# Reading a Charged Surface: A Nanobody Against Aspartyl-tRNA Synthetase

The most distinctive residue of this site is an arginine with an aspartate on either side of it in the chain. Its positive charge and flat end group can meet an acid, a polar group or an aromatic ring, but any partner must also live with the acids beside it. The target is annotated as aspartyl-tRNA synthetase from Alphaproteobacteria, and the sequence used may be one domain of it. The binder is a nanobody. All structures and outcomes here were computed; no laboratory affinity measurement supports them.

Target sequence: MAIRHLAAAAVSLALAGAACAAESRGPVTNLPLPRYVSMKAATGNVRRGPSLTHKIDWVFKRRGMPLEITAEYGHWRRVQDRDGAGGWVHYALLSGVRTVLVEEDMLTVHARPDTRAPVTAAFELGVVARLGECETEWCEISAGGYSGWAPKKKLWGVAPDELRE

Starting binder sequence: QVQLVESGGGSVQPGESLRLSCQASGRISRFMVMAWYRQAPGKQRELVARITNSDFEIYGDSAWGRFTISRDNTRNTVYLQMTSLNVEDTAVYYCNGSIYDPELRKNINNYWGRGTQVTVSS

Folding the sequences together gives this model.
């Protein structure tokens, strides 16, 4: 009877492998997971689970802050901030408008995606900027009426291989 | 080496207010994130509030609505304004500053103050 138990375990592992493939897209929206979004609301409750009855662990405060969605369930999205703080929020608190955090103080941005191109601005550490076009290594960002191209590795809120037109 | 020194702790009665201050020996604008943590006797250290250079604020459930974090880069100081204090707020409160490494995508070089005691009792 040991052989039959071992065969049942192997079948279970194969089904688990198929479930891992589904992790690349959200089961509710069919959009990529993980993916970046931003805070639409000025404040938002962040809960342990995907319903109003779950404990609030955090309250997030700042319109436009970039967040990463890592899971979906009904009207709820599991998010985390740059530092890994997060939980479940109602989807109405989130926007598909893309923003990034500047991760280098006085980050120079350029007229073209090239370090030799003219500098158009310098952004302070922690600035929240609107995300524009992205190439392989560079994204265009804008804040405070200034814009320019910055290396992706100096930004939080955009995937390393993400392209945007 | 940046040092963080907390002050403003003390003993108060339930319902009263305190303002904690965290003075840095260097520029706090270099920290991506500044935070207040607390640790009550026999409990794990927990995040009370966090603030970024862009004023993104995160509050723990017990702090929301009663506590306000703020920062003053010109004075190199982070504050925690605490109101409506209750007995469960009794703890040592710690200031924390974090530098983010974008290549590792992680906070590094965490700096901690020594803590300031807050005691709420009738």
């Amino acid at each position: 009877m040991a052989i039959r138990h071992l065969a049942a375990a192997a079948v279970s592992l194969a089904l688990a492998g198929a479930a891992c493939a589904a992790e690349s897209r959200g089961p509710v929206t069919n959009l990529p997971l993980p993916r970046y979004v931003s805070m639409k609301a000025a404040t938002g409750n962040v809960r342990r689970g995907p319903s109003l009855t779950h404990k609030i662990d955090w309250v997030f405060k700042r319109r436009g802050m970039p967040l990463e969605i890592t899971a979906e369930y009904g009207h709820w999205r599991r998010v985390q901030d740059r530092d890994g703080a997060g939980g479940w929020v109602h989807y109405a608190l989130l926007s598909g408008v893309r923003t990034v955090l500047v991760e280098e103080d006085m980050l120079t941005v350029h007229a073209r995606p090239d370090t030799r191109a003219p500098v158009t601005a310098a952004f302070e550490l922690g600035v929240v900027a609107r995300l524009g076009e992205c190439e392989t290594e560079w994204c265009e960002i804008s804040a405070g009426g200034y814009s320019g191209w910055a290396p992706k590795k100096k930004l939080w809120g955009v995937a390393p291989d993400e392209l945007r037109e | 080496q940046v040092q963080l020194v907390e002050s403003g702790g003390g003993s108060v009665q339930p319902g009263e207010s305190l303002r904690l201050s965290c003075q840095a020996s260097g520029r706090i604008s270099r920290f991506m994130v500044m935070a207040w943590y607390r640790q009550a006797p026999g409990k794990q250290r927990e995040l009370v509030a966090r603030i970024t250079n862009s004023d993104f604020e995160i509050y723990g459930d017990s702090a929301w609505g009663r506590f306000t974090i703020s920062r003053d880069n010109t004075r190199n100081t982070v504050y925690l304004q605490m109101t409506s204090l209750n007995v469960e707020d009794t703890a040592v409160y710690y200031c924390n500053g974090s530098i983010y490494d974008p290549e590792l995508r992680k906070n590094i070089n965490n700096y901690w103050g020594r803590g300031t005691q807050v005691t709420v009792s009738s």

Numbering is sequential along each chain, not an antibody scheme. The arginine is the target's R82, between D81 and D83, with E103 also close by. In the starting model, the binder's CDR2 lay along the target's W58 to R62 and reached G126, while CDR3 approached R82 and E103. Each round edited the parent sequence, meaning the best design so far.

## CDR2 beside the acidic pair

Round 1 made the edit R50S in CDR2. Predicted binding was far weaker, and the parent sequence stayed as it was. The binder's R50 had formed salt bridges with the target's D81 and D83. No reliable placement was obtained for S50, so its new contacts cannot be read. A likely reason for the drop is that serine carries no charge to offer the two acids.

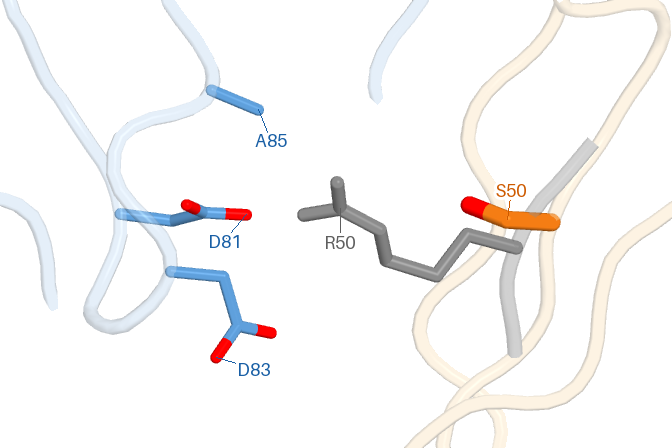
Close-up of R50S, with the old side chain gray, the new one orange and the target's D81, D83 and A85 blue. Dashes in these pictures mark polar contacts in a single prediction; the discussion ignores those that don't recur across predictions.

## The far side of CDR3

Round 2 tried I108T in CDR3. Predicted affinity was about the same, and the edit was not carried forward. Neither I108 nor T108 had a lasting contact with the target, which probably explains why exchanging a greasy side chain for a polar one mattered so little.

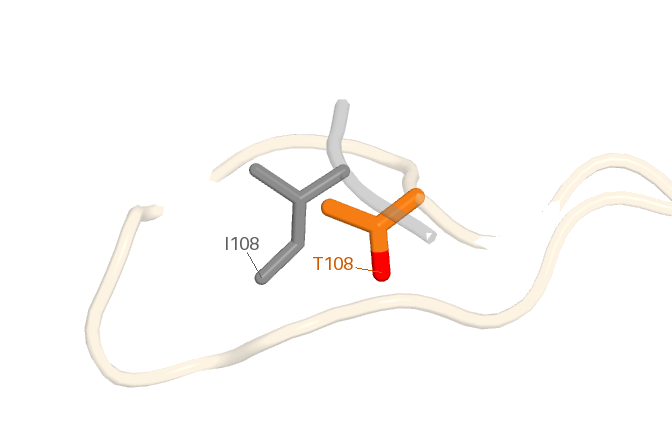
Close-up of I108T, where no target residue is close enough to be drawn.

Round 3 tested R105K, also in CDR3. It was predicted to bind about as tightly as the parent sequence, which was kept. R105 had only grazed the target's L155 and W156, and K105 only grazed L155. Elsewhere, the binder's R50 lost its salt bridge with D83, while N53 and F56 gained some contacts. Lysine keeps the positive charge, which may be why little changed.

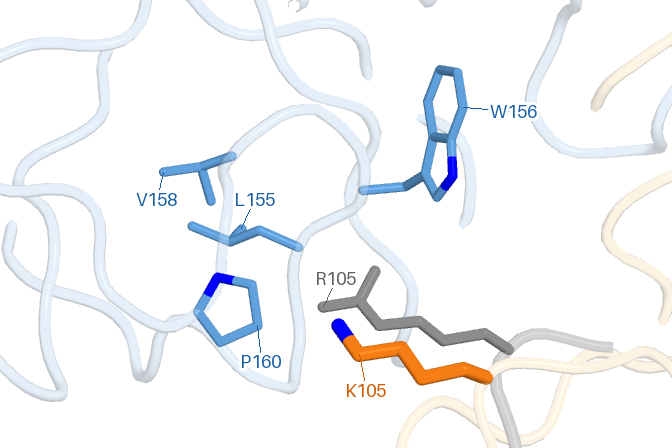
Close-up of R105K, with the target's L155, W156, V158 and P160.

## CDR2 and CDR3 around R82

Round 4 combined N53D in CDR2 with Y100R in CDR3. The pair was predicted to stabilize the complex by a large margin, and it became the new parent sequence. N53 had hydrogen-bonded to the backbone of the target's L125; D53 instead formed a salt bridge with R82 and touched G126. Y100 had lain against R82 and hydrogen-bonded to E103; R100 still touched both and formed a salt bridge with E103, despite sitting near the like charge of R82. The likely gain is in charge pairing, acid to arginine and arginine to acid, but this round cannot divide the credit.

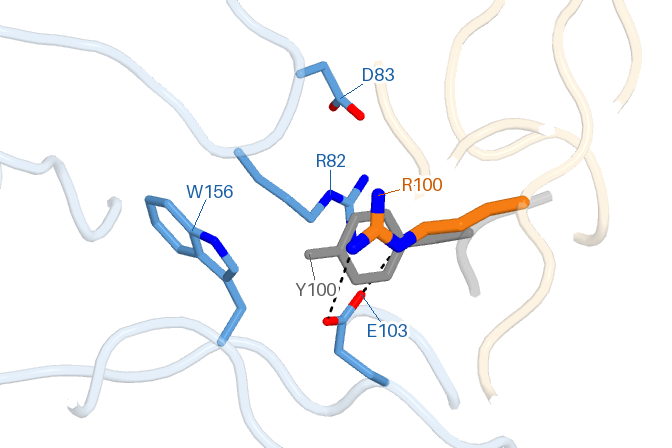
Close-up of Y100R, with the target's R82, D83, E103 and W156.

Round 5 paired D53A with S54Y, neighbors in CDR2. Predicted binding was far weaker, so the parent sequence stood. D53 had held its salt bridge with R82. S54 had hydrogen-bonded through its own backbone to the target's R62, and through its side chain to the backbone of G126. The variant had no dependable modelled contacts. Alanine cannot replace the lost negative charge, though the bulky tyrosine may have contributed too.

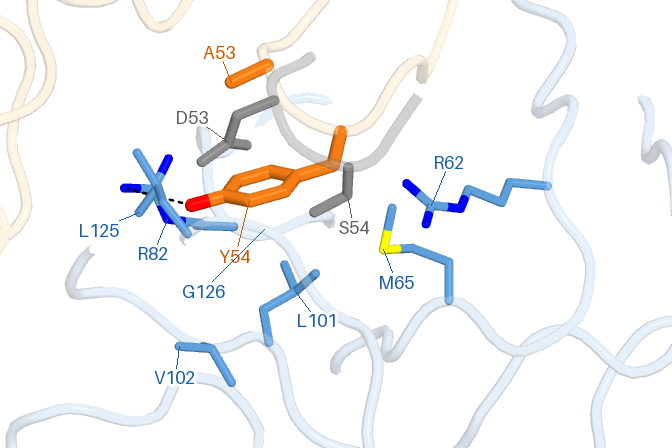
Close-up of S54Y and D53A, with the target's R62, M65, R82, L101, V102, L125 and G126.

Round 6 made D53T alone. This single edit was predicted to destabilize the complex strongly, and it was not kept. T53 lost the salt bridge with R82 and hydrogen-bonded with the target's D83 instead. The changes spread: the binder's R50 lost its salt bridge with D81, and E57 lost its backbone pairing with K61. Threonine is polar but uncharged, so it probably cannot answer R82 as aspartate does.

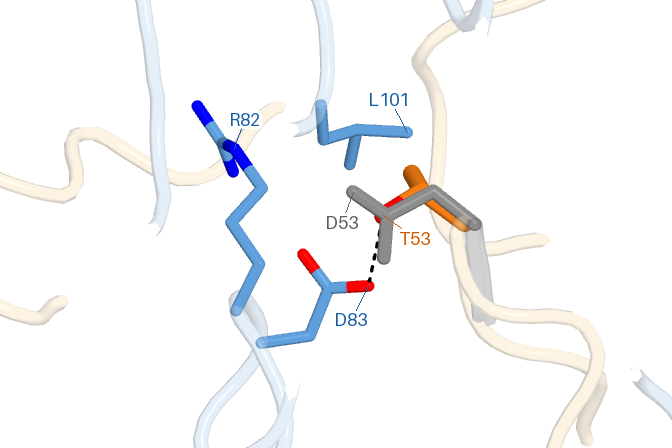
Close-up of D53T, with the old binder laid onto the new pose and the target's R82, D83 and L101.

Round 7 joined D53S to S54Y. Predicted affinity was far lower, and the parent sequence was retained. The old contacts at stake were again the salt bridge to R82 and the hydrogen bonds of S54 to R62 and G126. No new contacts could be assigned with confidence. Serine, like threonine, lacks the acid's charge, which may explain part of the loss; the share due to Y54 is unknown.

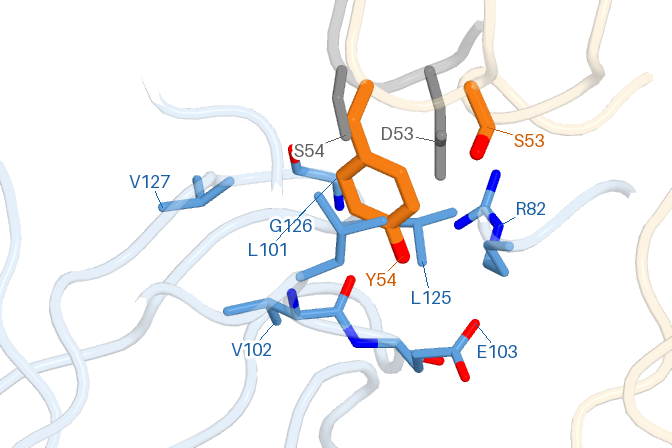
Close-up of S54Y and D53S, with the variant laid onto the earlier design's pose and the target's R82, L101, V102, E103, L125, G126 and V127.

Round 8 changed S54A and Y59N, both in CDR2. The double edit was predicted to bind far more weakly, leaving the parent sequence unchanged. S54 had its hydrogen bonds to R62 and G126, and Y59 paired backbone to backbone with the target's V59. The variant's pose was too uncertain to show what replaced them. Alanine cannot make the side-chain hydrogen bond that serine made to G126, a plausible but unisolated cause.

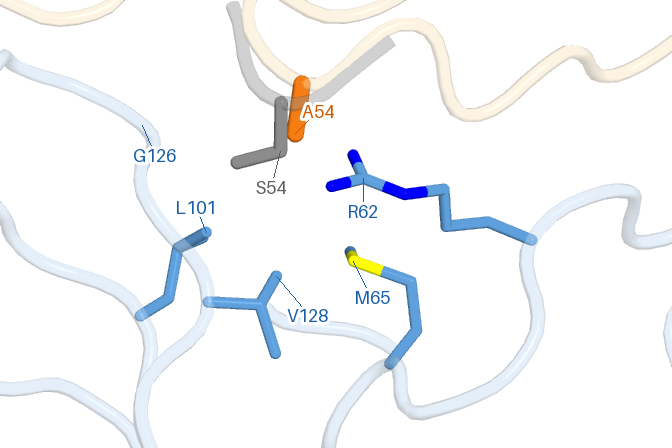
Close-up of S54A, with the target's R62, M65, L101, G126 and V128.

## CDR1 and the edge of CDR2

Round 9 made V33A in CDR1. Predicted binding was stronger, and A33 entered the parent sequence. V33 had rested against the target's D83; the smaller A33 hardly reached it. Perhaps the gain came from placing less nonpolar surface beside a charged acid.

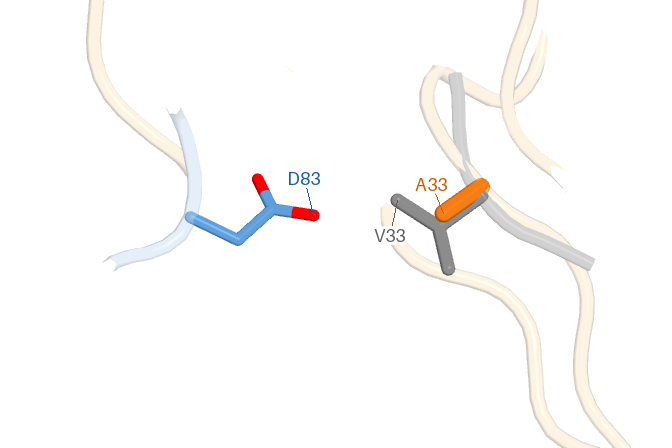
Close-up of V33A, with the target's D83.

Round 10 put Y59F in CDR2 together with R100V in CDR3. The outcome was a much lower predicted affinity, and neither edit was carried forward. Y59 had paired through its backbone with V59, while R100 had touched R82 and bridged to E103. The variant's contacts could not be modelled with confidence. Valine has no charge for E103, which may account for much of the drop, though Y59F was not tested apart from it.

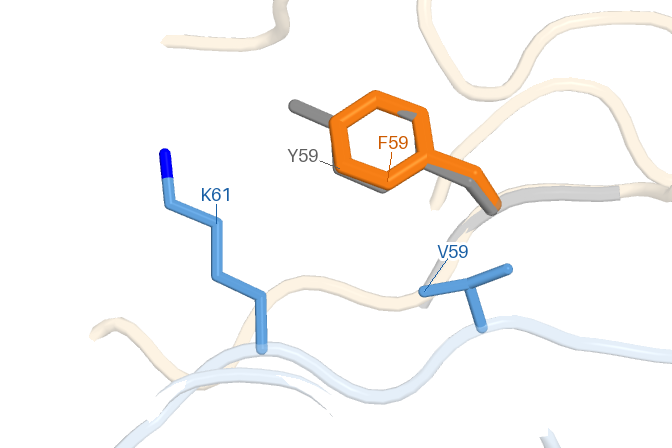
Close-up of Y59F, with the variant laid onto the earlier design's pose and the target's V59 and K61.

Round 11 combined M32S in CDR1 with Y59I in CDR2. Together they were predicted to bind more tightly, and both joined the parent sequence. M32 had sat against the target's D83, whereas S32 came only lightly near R82. I59 kept the backbone pairing with V59. Elsewhere, R100 gained a salt bridge with D83, and the binder's D61 paired backbone to backbone with D57. Replacing nonpolar methionine with small, polar serine may suit this charged area better, but the two edits cannot be separated.

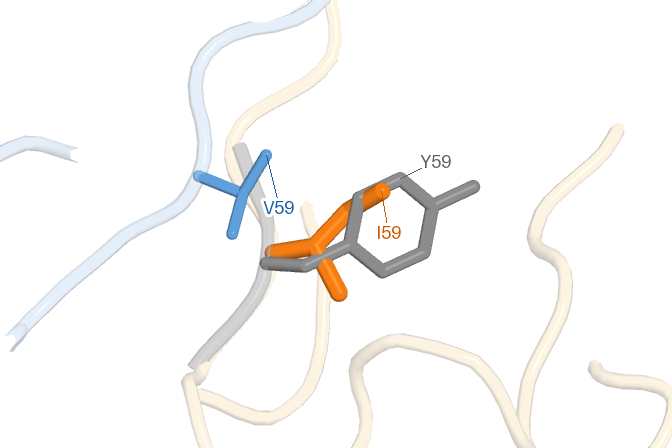
Close-up of Y59I, with the target's V59.

Round 12 tried S54T in CDR2 with R105D in CDR3. Predicted binding fell by a large margin, and the parent sequence was left alone. By now S54 hydrogen-bonded through its backbone to R62 and touched G126, while R105 formed a salt bridge with E103 and hydrogen-bonded to the backbone of L155. No trustworthy contacts were available for the variant. An aspartate at 105 would set negative charge against the target's E103, a probable cost, although S54T may also have mattered.

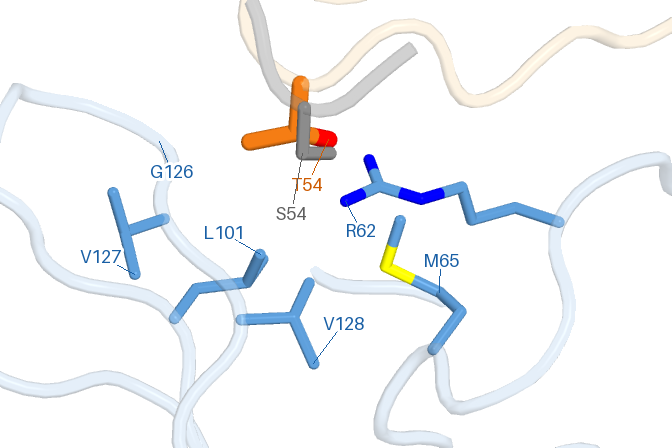
Close-up of S54T, with the target's R62, M65, L101, G126, V127 and V128.

## The aromatic contact of CDR2

Round 13 replaced one aromatic with another, F56W. It was predicted to destabilize the complex, and F56 was kept. F56 had rested on the target's F60, R62, M65 and D81. W56 held all of these, added M39, K61 and L67, and hydrogen-bonded to D81, while D53 lost its touch with G126. The contacts do not explain the weaker prediction; tryptophan's extra bulk is one possible cost.

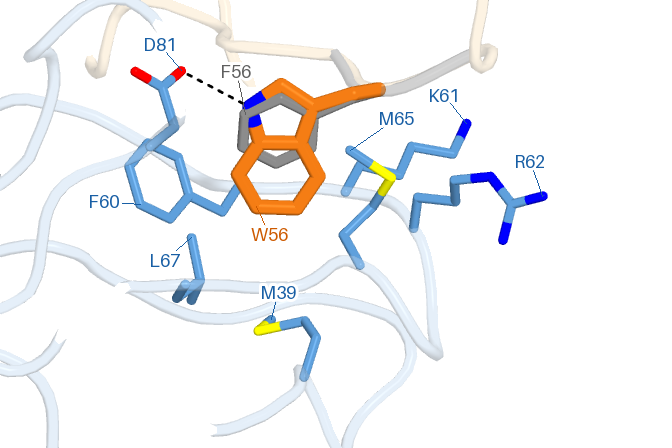
Close-up of F56W, with the target's M39, F60, K61, R62, M65, L67 and D81.

## Position 100 facing R82, D83 and E103

Round 14 made R100F in CDR3. Predicted affinity was far lower, and R100 stayed in the parent sequence. R100 had bridged to both D83 and E103 while lying against R82. F100 kept only the contact with R82, and the binder's R105 lost its links to E103 and L155. An uncharged ring probably cannot make up for the missing positive charge.

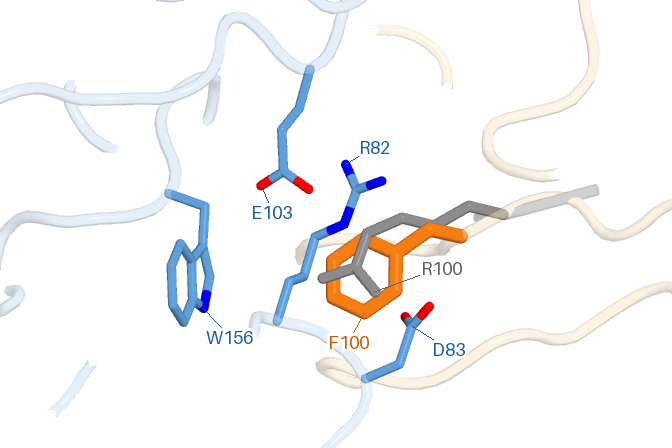
Close-up of R100F, with the target's R82, D83, E103 and W156.

Round 15 paired F56D with R100Q. The two edits were predicted to weaken binding greatly, so the parent sequence held. F56 had supplied the aromatic contact with F60, R62, M65 and D81, and R100 the salt bridges with D83 and E103. The model gave no clear replacement contacts. D56 would bring negative charge near D81, and Q100 would remove a positive one; either could plausibly hurt.

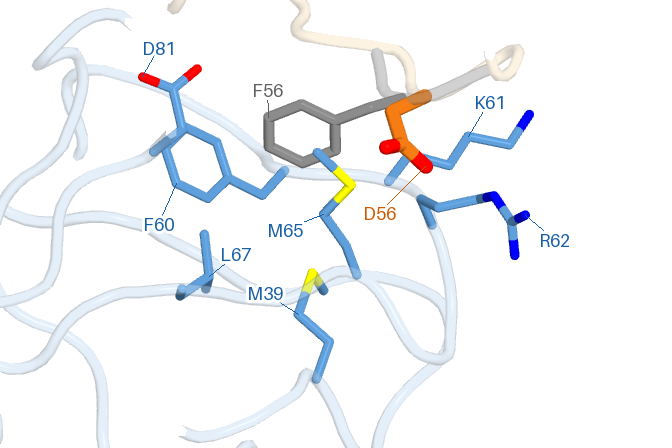
Close-up of F56D, with the variant laid onto the earlier design's pose and the target's M39, F60, K61, R62, M65, L67 and D81.

Round 16 tested R100K. Despite the shared charge, it was predicted to bind far more weakly and was not adopted. K100 kept the salt bridge with E103 but lost both the one with D83 and the contact with R82. Arginine's larger, flatter charged group may be better able to serve several neighbors at once.

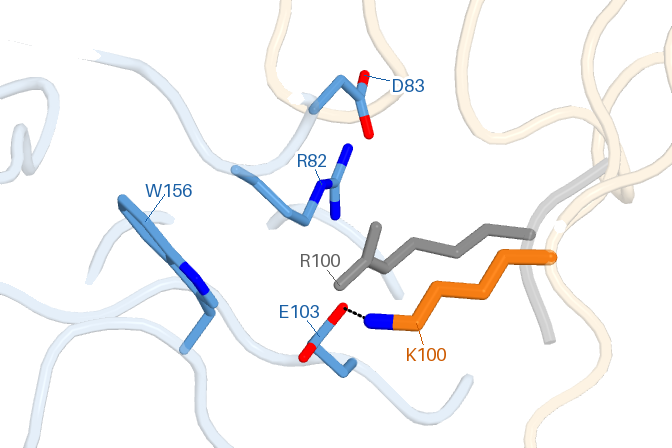
Close-up of R100K, with the target's R82, D83, E103 and W156.

Round 17 joined D53W in CDR2 to R100N in CDR3. Predicted binding was again far weaker, and the parent sequence did not change. The edits replaced both D53, which bridged to R82, and R100, which bridged to D83 and E103. The variant's contacts remained unresolved. Neither new side chain is charged, which likely matters at both positions.

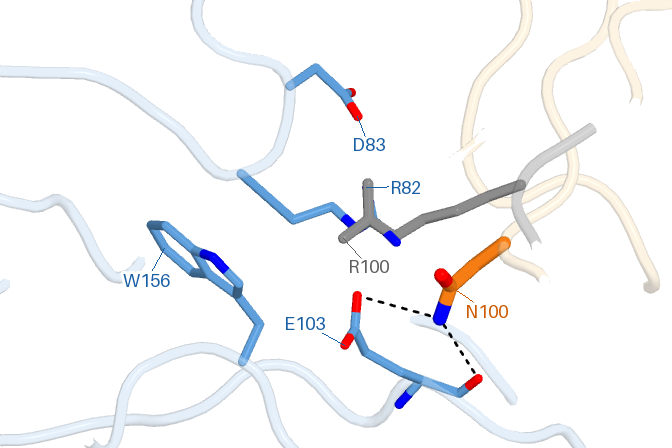
Close-up of R100N, with the target's R82, D83, E103 and W156.

Round 18 combined I58T in CDR2 with R100F in CDR3. This pair, too, was predicted to destabilize the complex strongly, and it was set aside. T58 kept I58's contacts with the target's W58 and F60 and added a hydrogen bond to D81. F100 touched R82, E103 and W156 but formed no salt bridge. Since R100F alone had already given a large predicted loss, the missing charge is a likely cause; the effect of I58T stays unknown.

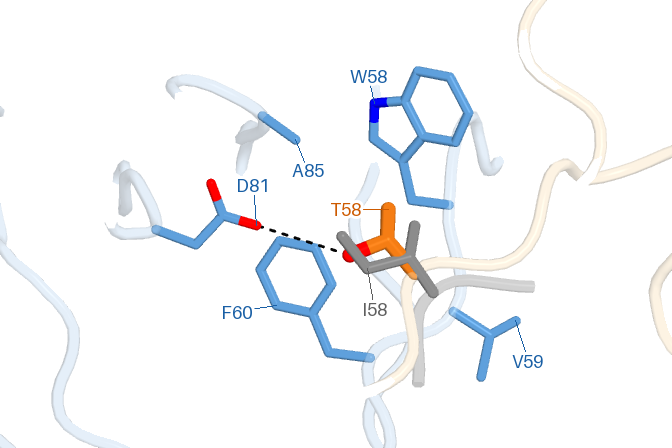
Close-up of I58T, with the target's W58, V59, F60, D81 and A85.

## The final interface

The overall best design is the parent sequence set in round 11. It carries M32S, V33A, N53D, Y59I and Y100R, and its predicted binding is far stronger than that of the start.

Final binder sequence: QVQLVESGGGSVQPGESLRLSCQASGRISRFSAMAWYRQAPGKQRELVARITDSDFEIIGDSAWGRFTISRDNTRNTVYLQMTSLNVEDTAVYYCNGSIRDPELRKNINNYWGRGTQVTVSS

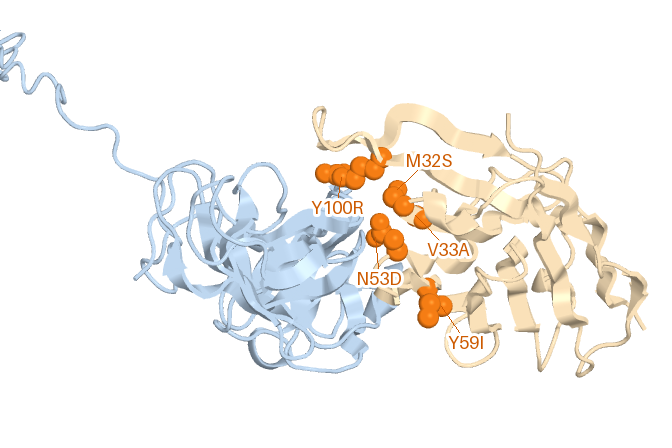
The whole final complex, with the target pale blue, the binder pale orange and the side chains that differ from the start as orange spheres.

## What this target wants from a binder

The predictions favor matching charges around R82. Position 53 wants an acid: aspartate faces R82, and threonine alone was predicted to be much weaker. Position 100 wants arginine in particular, since phenylalanine and even lysine, each tested alone, brought large predicted losses.

Position 56 favors phenylalanine over tryptophan, so more contact is not always better. At 54, serine is the safe choice, though its replacements were only tried alongside other edits. Position 59 pairs through its backbone and accepted isoleucine in a favorable pair; the asparagine and phenylalanine results there are confounded.

Near D83, small side chains look favorable in CDR1: alanine at 33 has direct support, serine at 32 only as part of a pair. Position 105 tolerated lysine early on, before its salt bridge with E103 appeared, and aspartate there is best avoided, with some doubt. Arginine at 50 mattered in the starting design but was not retested later. Above all, avoid removing the charges that answer R82, D83 and E103.